# Recognizing a strand edge and its flanking helices on an oxidoreductase

The target is an NAD(P)H-dependent oxidoreductase from a Verrucomicrobiae bacterium. Its site combines a strand, glycine-containing loops and helices bearing both hydrophobic and charged side chains. The chemical problem is to cover the nonpolar patches while finding partners for the polar groups that lose their water.

Target sequence: MNQPKLIAFSGSTRAGSYNQAILNVVSNAAESAGATVDRVNLKDFPMPIFDQDLEASEGLPASVKALKERFAKADGFLIASPEYNSAFTPLMKNVIDWCSRAETEDEPSLSVYSGKSTLLIAASPGGLGGIRGLYALRSVFQNISVTVFPSMIAVGSAYQLVDESGTVTDEKWKGRLEKLATDYVDFAGRLKG

The starting design is a 63-residue minibinder, with a loop between its first two helices that lies along the target's strand.

Starting sequence: SEEEKREARRKEFTEAFLEVLRLGGDPDQIASPETEEFARELIEMDILTEEEKEALRRALERM

Predicted structure:
């Protein structure tokens, strides 16, 4: 079984978020299951809103090139995506859009996405847990050649699960997140070959 | 009261479950600390169709 290389990030950079809390659980479990996890905070990769005129005149921002290099090394993604207005965050979409751009004429289409997989999770204080945002994000990834792991979890009423330190305290749902991560690592490893 | 807050969460769970089904999703894709408890209550209540109850039973088996 090949051990996958995964890259993990939240679609929001807000400190102490429920999404970061569950991402930590999944990332830790993925490592315990044998994956390598490159943990990224998207605030370390500042980039303008995608703009084709900017791309034409200046090329890809240095932050985009750096992030693309990190994506290129990964076999798959671990993404905790907050729901904004029933969809993904502007930050999430902007990262996806910029990283879909070729740096040179010779770069294959969707080079950092094609053939890869992703696990999608979400958490919110509401009862839907951000599931609508995950469905929207799933559609984006499916249309850029990323295989979305069909098991995903949106954690509702997250204030009951995550304490003030940002630690997931409910052992049953922590265990469920850990099993999801382990199953995804096995899937991503099989996909890698 | 705590009972009123619990009832609100149970209603939120019911709405979330039905919304996931409407969107063509799998009900085990939403979770909360109380999901199993609410699922079992909802199955015993006579407000779901048999197809909806079966979807919820299958989700419970995967939890």
């Amino acid at each position: 079984m090949n051990q996958p290389k995964l890259i993990a990030f939240s679609g929001s950079t807000r400190a102490g978020s429920y999404n970061q809390a569950i991402l930590n659980v999944v990332s830790n479990a993925a490592e315990s299951a044998g994956a390598t996890v490159d943990r990224v905070n998207l605030k370390d990769f500042p980039m303008p809103i995608f703009d084709q005129d900017l791309e034409a005149s200046e090329g890809l921002p240095a932050s985009v090139k750096a992030l693309k290099e990190r994506f290129a090394k990964a076999d798959g993604f671990l993404i905790a995506s907050p729901e904004y207005n029933s969809a993904f965050t502007p930050l999430m979409k902007n990262v996806i859009d910029w990283c879909s751009r070729a740096e040179t004429e010779d770069e294959p289409s969707l080079s950092v996405y094609s053939g890869k997989s992703t696990l999608l999770i979400a958490a919110s204080p509401g009862g839907l847990g951000g599931i609508r945002g995950l469905y929207a994000l799933r559609s984006v990834f499916q249309n850029i050649s990323v295989t979305v792991f069909p098991s995903m979890i949106a954690v509702g009423s997250a204030y009951q699960l995550v304490d003030e330190s940002g630690t997931v305290t409910d052992e049953k749902w922590k265990g469920r997140l850990e099993k999801l991560a382990t199953d995804y690592v096995d899937f991503a490893g099989r996909l890698k070959g | 009261s705590e009972e009123e807050k619990r009832e609100a969460r149970r209603k939120e769970f019911t709405e979330a479950f039905l919304e996931v089904l409407r969107l063509g999703g799998d009900p085990d894709q939403i979770a909360s600390p109380e999901t199993e408890e609410f699922a079992r209550e909802l199955i015993e209540m006579d407000i779901l169709t048999e197809e909806e109850k079966e979807a919820l039973r299958r989700a419970l088996e995967r939890m």

All structures and binding outcomes here are computed predictions, not measurements. Each variant is made from, and compared with, the current lead.

## The second helix and the loop's flanks

L42A shortens a leucine in the binder's second helix that has no consistent contact with the target. The predicted verdict is improved binding, and the variant becomes the current lead. Ala42 makes no lasting contact either. Elsewhere, binder Glu19 and Ala31 gain packing on target Arg132 and Val155, while binder Ser32 and Thr35 lose some, so the benefit is probably indirect.

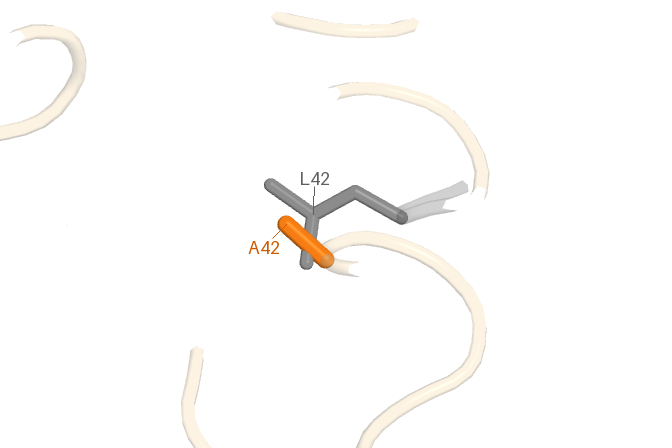
L42A, with the old side chain gray and the new one orange; target residues, blue in these close-ups, are too distant to appear. Only one of the repeated predictions is pictured each time, with dashes for its possible hydrogen bonds; the text goes by what most predictions agree on, which may be fewer bonds.

L23M/P33N replaces a leucine resting on target Tyr135 and a proline resting on target Gln160 and Leu161. The pair seems to hurt predicted binding and is dropped. No reliable bound arrangement emerges. Losing proline may loosen the loop, but the two effects cannot be separated.

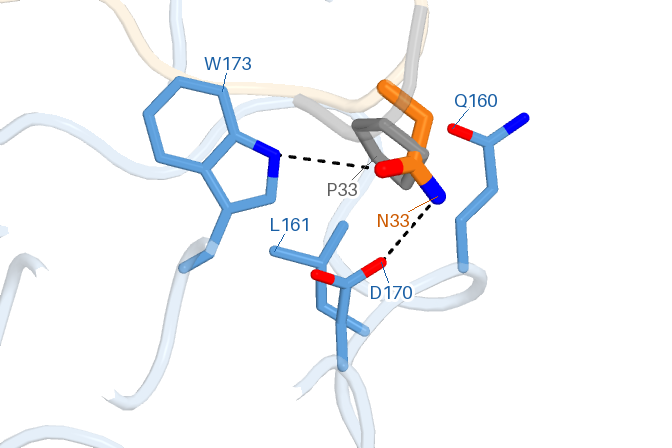
P33N with target Gln160, Leu161, Asp170 and Trp173.

E19L/D28R/S32D alters three binder contacts. Glu19 lies against target Arg132, Asp28 meets target Arg176 through a salt bridge and a backbone hydrogen bond, and Ser32 has a backbone hydrogen bond to target Trp173. Relative to the current lead, modelled binding improves, and all three substitutions are kept.

Leu19 still packs on Arg132, and Arg28 keeps the backbone bond without the salt bridge. Asp32 nestles against target Gly127 and Gly156 and hydrogen-bonds to both the backbone and side chain of target Ser157. Binder Phe13 and Val20 also gain packing on target Leu128 and Tyr135, while Pro33 loses its contacts. A carboxylate suits backbone amide and hydroxyl donors, making Asp32 a plausible contributor, though it is not tested alone.

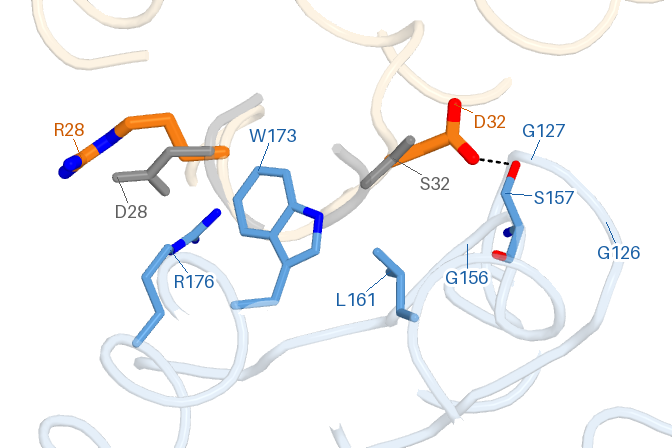
S32D and D28R with target Gly127, Gly156, Ser157, Trp173 and Arg176.

## The loop and the strand edge

Consider V20E/A31G. Binder Val20 packs on target Ile131 and Tyr135, while binder Ala31 pairs its backbone with target Ala154 and Gly156 and touches target Trp173. Predicted affinity is sharply lowered, and the variant is discarded. Its placement is uncertain. A charge on a hydrophobic patch could be costly, as could glycine's flexibility in a paired segment.

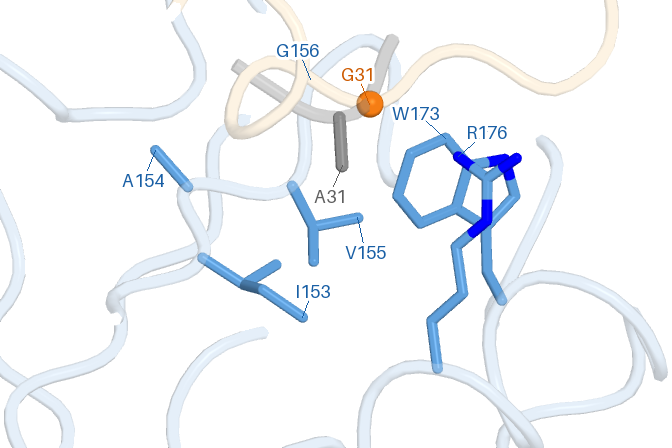
A31G with target Ala154, Val155, Gly156 and Trp173.

R10K/R28D/D32S changes binder Arg10, which has no regular target partner, and reverts two loop residues: Arg28, bonded through its backbone to target Arg176, and Asp32, bonded to target Ser157. The computed verdict is much worse binding, so the current lead stands.

Lys10 finds no partner, Asp28 keeps the backbone bond, and Ser32 returns to target Trp173, giving up the Ser157 bonds. Binder Phe13, Val20 and Gln29 also lose packing. Since Leu19 is still present, the result suggests that the Arg28 and Asp32 combination matters, although R10K could contribute.

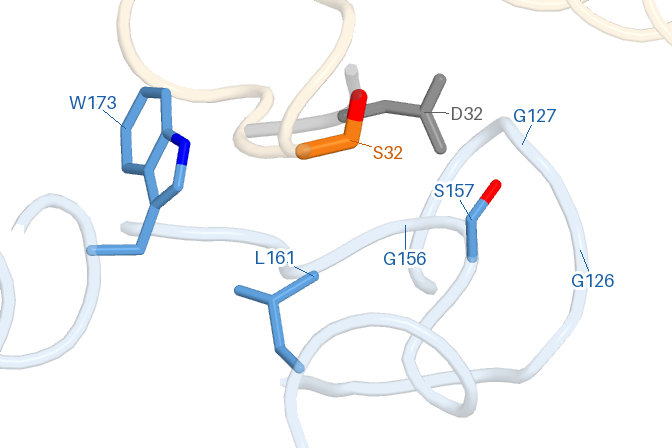
D32S with target Gly127, Gly156, Ser157 and Trp173.

## The first helix and its exit

L18M/P27V exchanges two binder residues without persistent target contacts, one in the first helix and one in the loop. The pair appears to help predicted binding and is carried forward. Neither new side chain engages the target, but binder Leu23 gains a backbone hydrogen bond to target Arg138. A small adjustment at the helix end may be responsible.

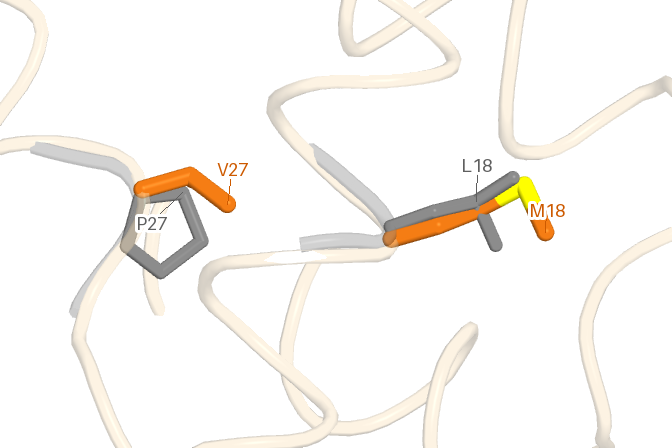
L18M and P27V, with no target residue near enough to draw.

E12D/L23K/A31I changes binder Glu12, which lies on target Leu128; Leu23, which touches target Tyr135 and Arg138; and the strand-pairing Ala31. Modelled binding deteriorates greatly, and the variant is set aside.

Asp12 shifts to target Gly127, and Lys23 keeps Tyr135 but loses Arg138. Ile31 gives up the strand pairing for a backbone bond to target Arg176. Its branched side chain may not fit beside the strand, although the other substitutions could share the blame.

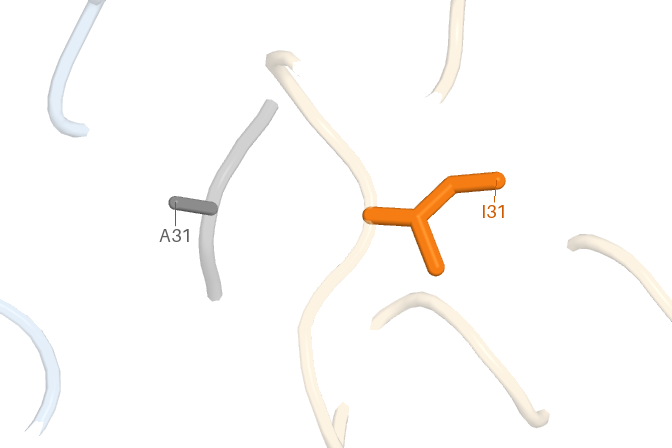
A31I, with the old binder overlaid on the new pose and no target residue close enough to show.

Take V20I/L23M, at binder residues that both rest on target Tyr135, with Val20 also touching target Ile131. Predicted affinity is neither appreciably raised nor lowered, and the current lead stays. Ile20 and Met23 preserve the packing, though the Arg138 bond disappears. This patch apparently accepts similar hydrophobic shapes, which casts suspicion on P33N in the earlier pair, albeit in a different background.

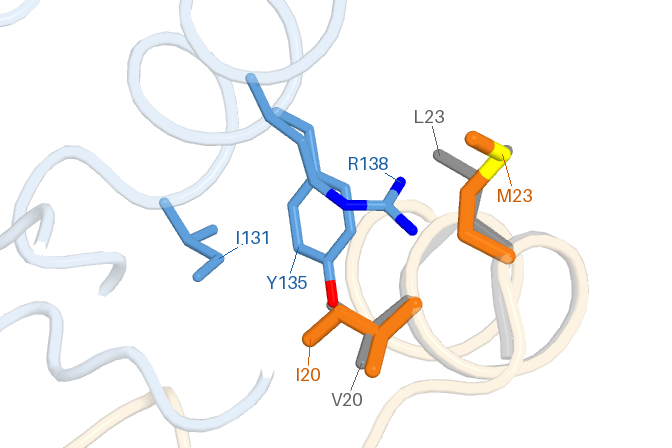
V20I and L23M with target Ile131, Tyr135 and Arg138.

## The loop beside Arg176 and Trp173

R28I replaces the binder arginine whose backbone bonds to target Arg176. The predicted verdict is far weaker binding, and Arg28 stays. The variant has no dependable pose. A backbone contact does not explain such sensitivity to the side chain; branching near the main chain may disfavor the loop's shape.

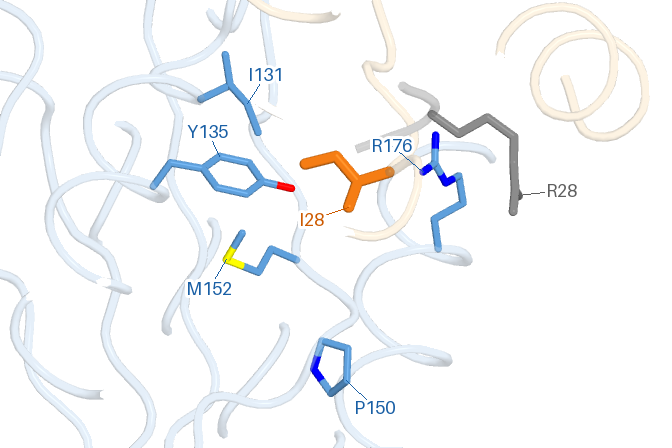
R28I overlaid on the earlier design's pose, with target Ile131, Tyr135, Pro150, Met152 and Arg176.

G25K/A31L enlarges binder Gly25, which only grazes target Tyr135, and Ala31, which sits against the target's strand and Trp173. The pair appears to hurt predicted binding badly and is dropped. The binder cannot be placed with confidence. Leucine may crowd the strand, or the loop may need glycine's conformational freedom.

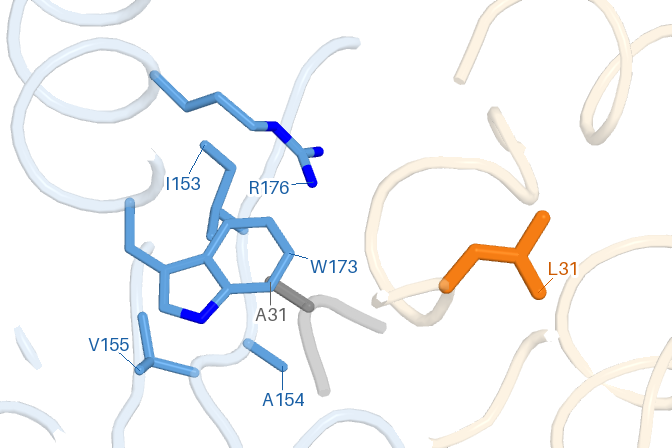
A31L overlaid on the earlier design's pose, with target Ile153, Ala154, Val155, Trp173 and Arg176.

R28Y puts an aromatic ring at the binder position whose backbone meets target Arg176. Modelled binding deteriorates steeply, so the current lead is retained. Again no pose is convincing. Tyrosine lacks isoleucine's branching, so that cannot be the whole explanation. Both arginine and aspartate support a defined complex, suggesting that this position prefers a charged, well-hydrated side chain.

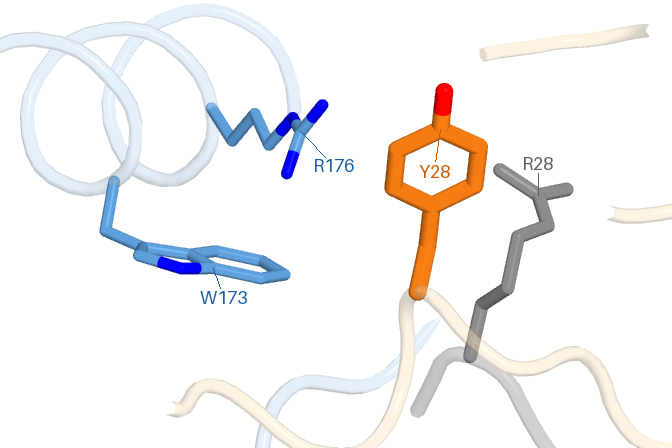
R28Y with target Trp173 and Arg176.

Consider Q29F/A31N/D32P. Binder Gln29 hydrogen-bonds to target Tyr135 and the Pro150 backbone, packs on target Met152 and pairs its backbone with target Ala154. Ala31 continues that pairing, and Asp32 holds target Ser157. Predicted affinity is greatly lowered, and none of these substitutions is kept. The arrangement is unresolved, but phenylalanine and proline cannot supply the side-chain hydrogen bonds of the residues they replace, a likely cost.

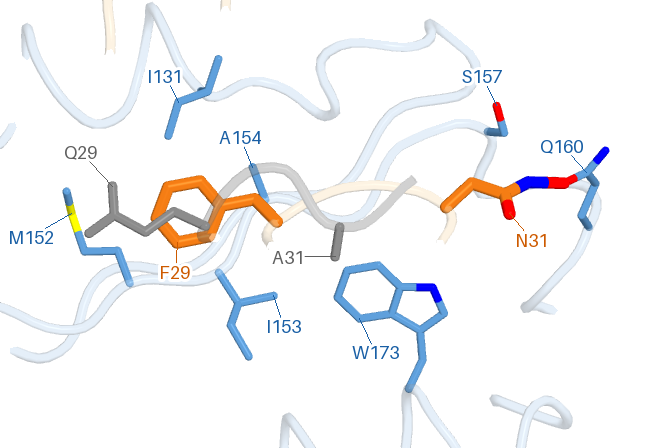
Q29F and A31N with target Met152, Ala154, Ser157 and Trp173.

## The patch around Tyr135

L23K/Q29F changes two binder neighbors of target Tyr135: the leucine that packs on it and the glutamine that hydrogen-bonds to it. The computed verdict is much worse binding, and the variant is discarded. No trustworthy pose remains. Phenylalanine removes the glutamine's polar amide, and lysine may be repelled by target Arg138; either could matter.

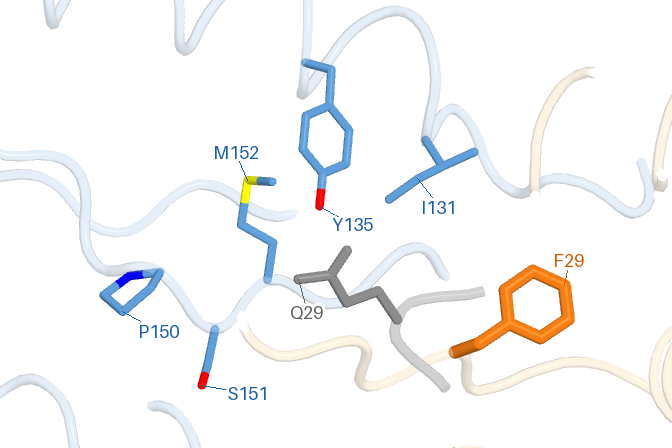
Q29F with target Ile131, Tyr135, Pro150 and Met152.

L23D shortens and charges the binder residue that packs on target Tyr135 and bonds through its backbone to target Arg138. It seems roughly neutral for predicted binding, and Leu23 is retained. Asp23 still touches Tyr135 and exchanges the backbone bond for a salt bridge with Arg138. The charge pair may offset the lost hydrophobic surface, so this position need not be nonpolar.

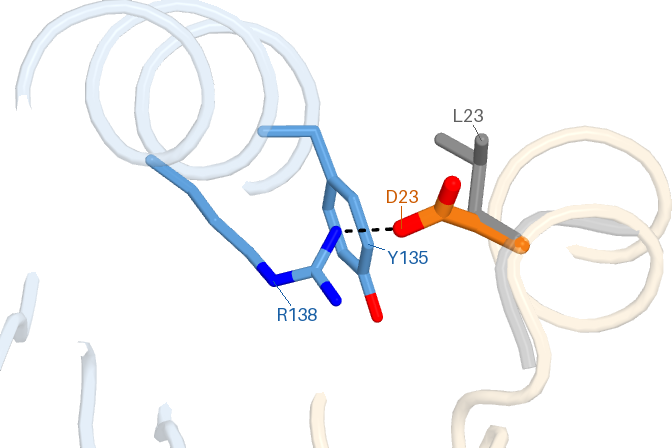
L23D with target Tyr135 and Arg138.

## Beside the glycine-containing loops

A16W/A31F/D32I brings large hydrophobic groups to binder Ala16, which touches target Leu128, to the strand-pairing Ala31, and to Asp32, the partner of target Ser157. Modelled binding deteriorates severely, and the current lead holds. No credible placement is found. Crowding at the alanine sites and loss of the carboxylate are both plausible causes.

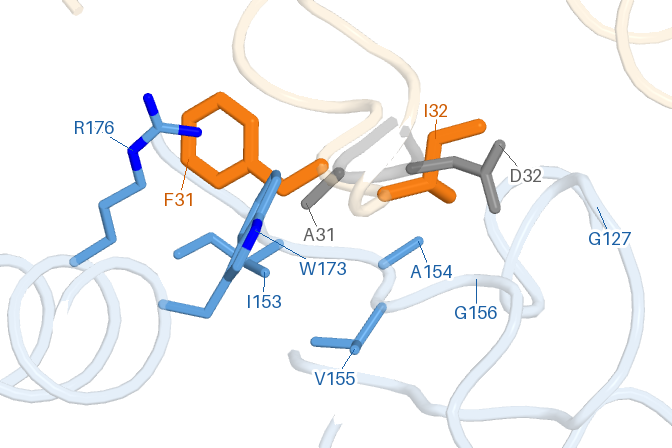
A31F and D32I with target Gly127, Ala154, Gly156, Trp173 and Arg176.

## The assembled interface

The best design overall carries L18M/E19L/P27V/D28R/S32D/L42A. Its predicted binding is far better than that of the start, and its interface is modelled with confidence.

Final sequence: SEEEKREARRKEFTEAFMLVLRLGGDVRQIADPETEEFAREAIEMDILTEEEKEALRRALERM

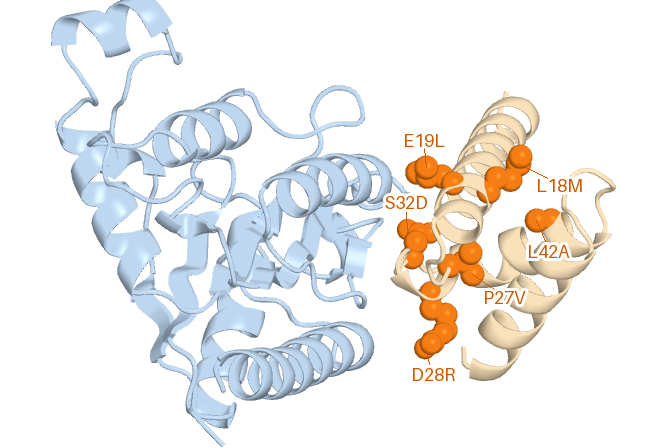
The final complex, with the target pale blue, the binder pale orange and side chains that differ from the start as orange spheres.

The predictions favor a binder loop that pairs with target Ala154 and Gly156 through Gln29 and Ala31. Position 29 appears to need an amide that reaches target Tyr135 and Pro150, position 31 a methyl group beside target Trp173, and position 32 a carboxylate facing target Ser157. These preferences are inferred from combined substitutions. At position 28, arginine is strongly favored over isoleucine or tyrosine.

Next to this polar segment, the models favor nonpolar cover for target Leu128, Ile131 and Tyr135, supplied by binder Phe13, Ala16, Val20 and Ile30, with Leu19 lying along target Arg132. Position 23 accepts leucine, methionine or aspartate. The changes to avoid are those seen only in variants predicted to bind much worse: glycine or larger residues at 31, hydrophobic replacements at 28, 29 and 32, glutamate at 20 and lysine at 23.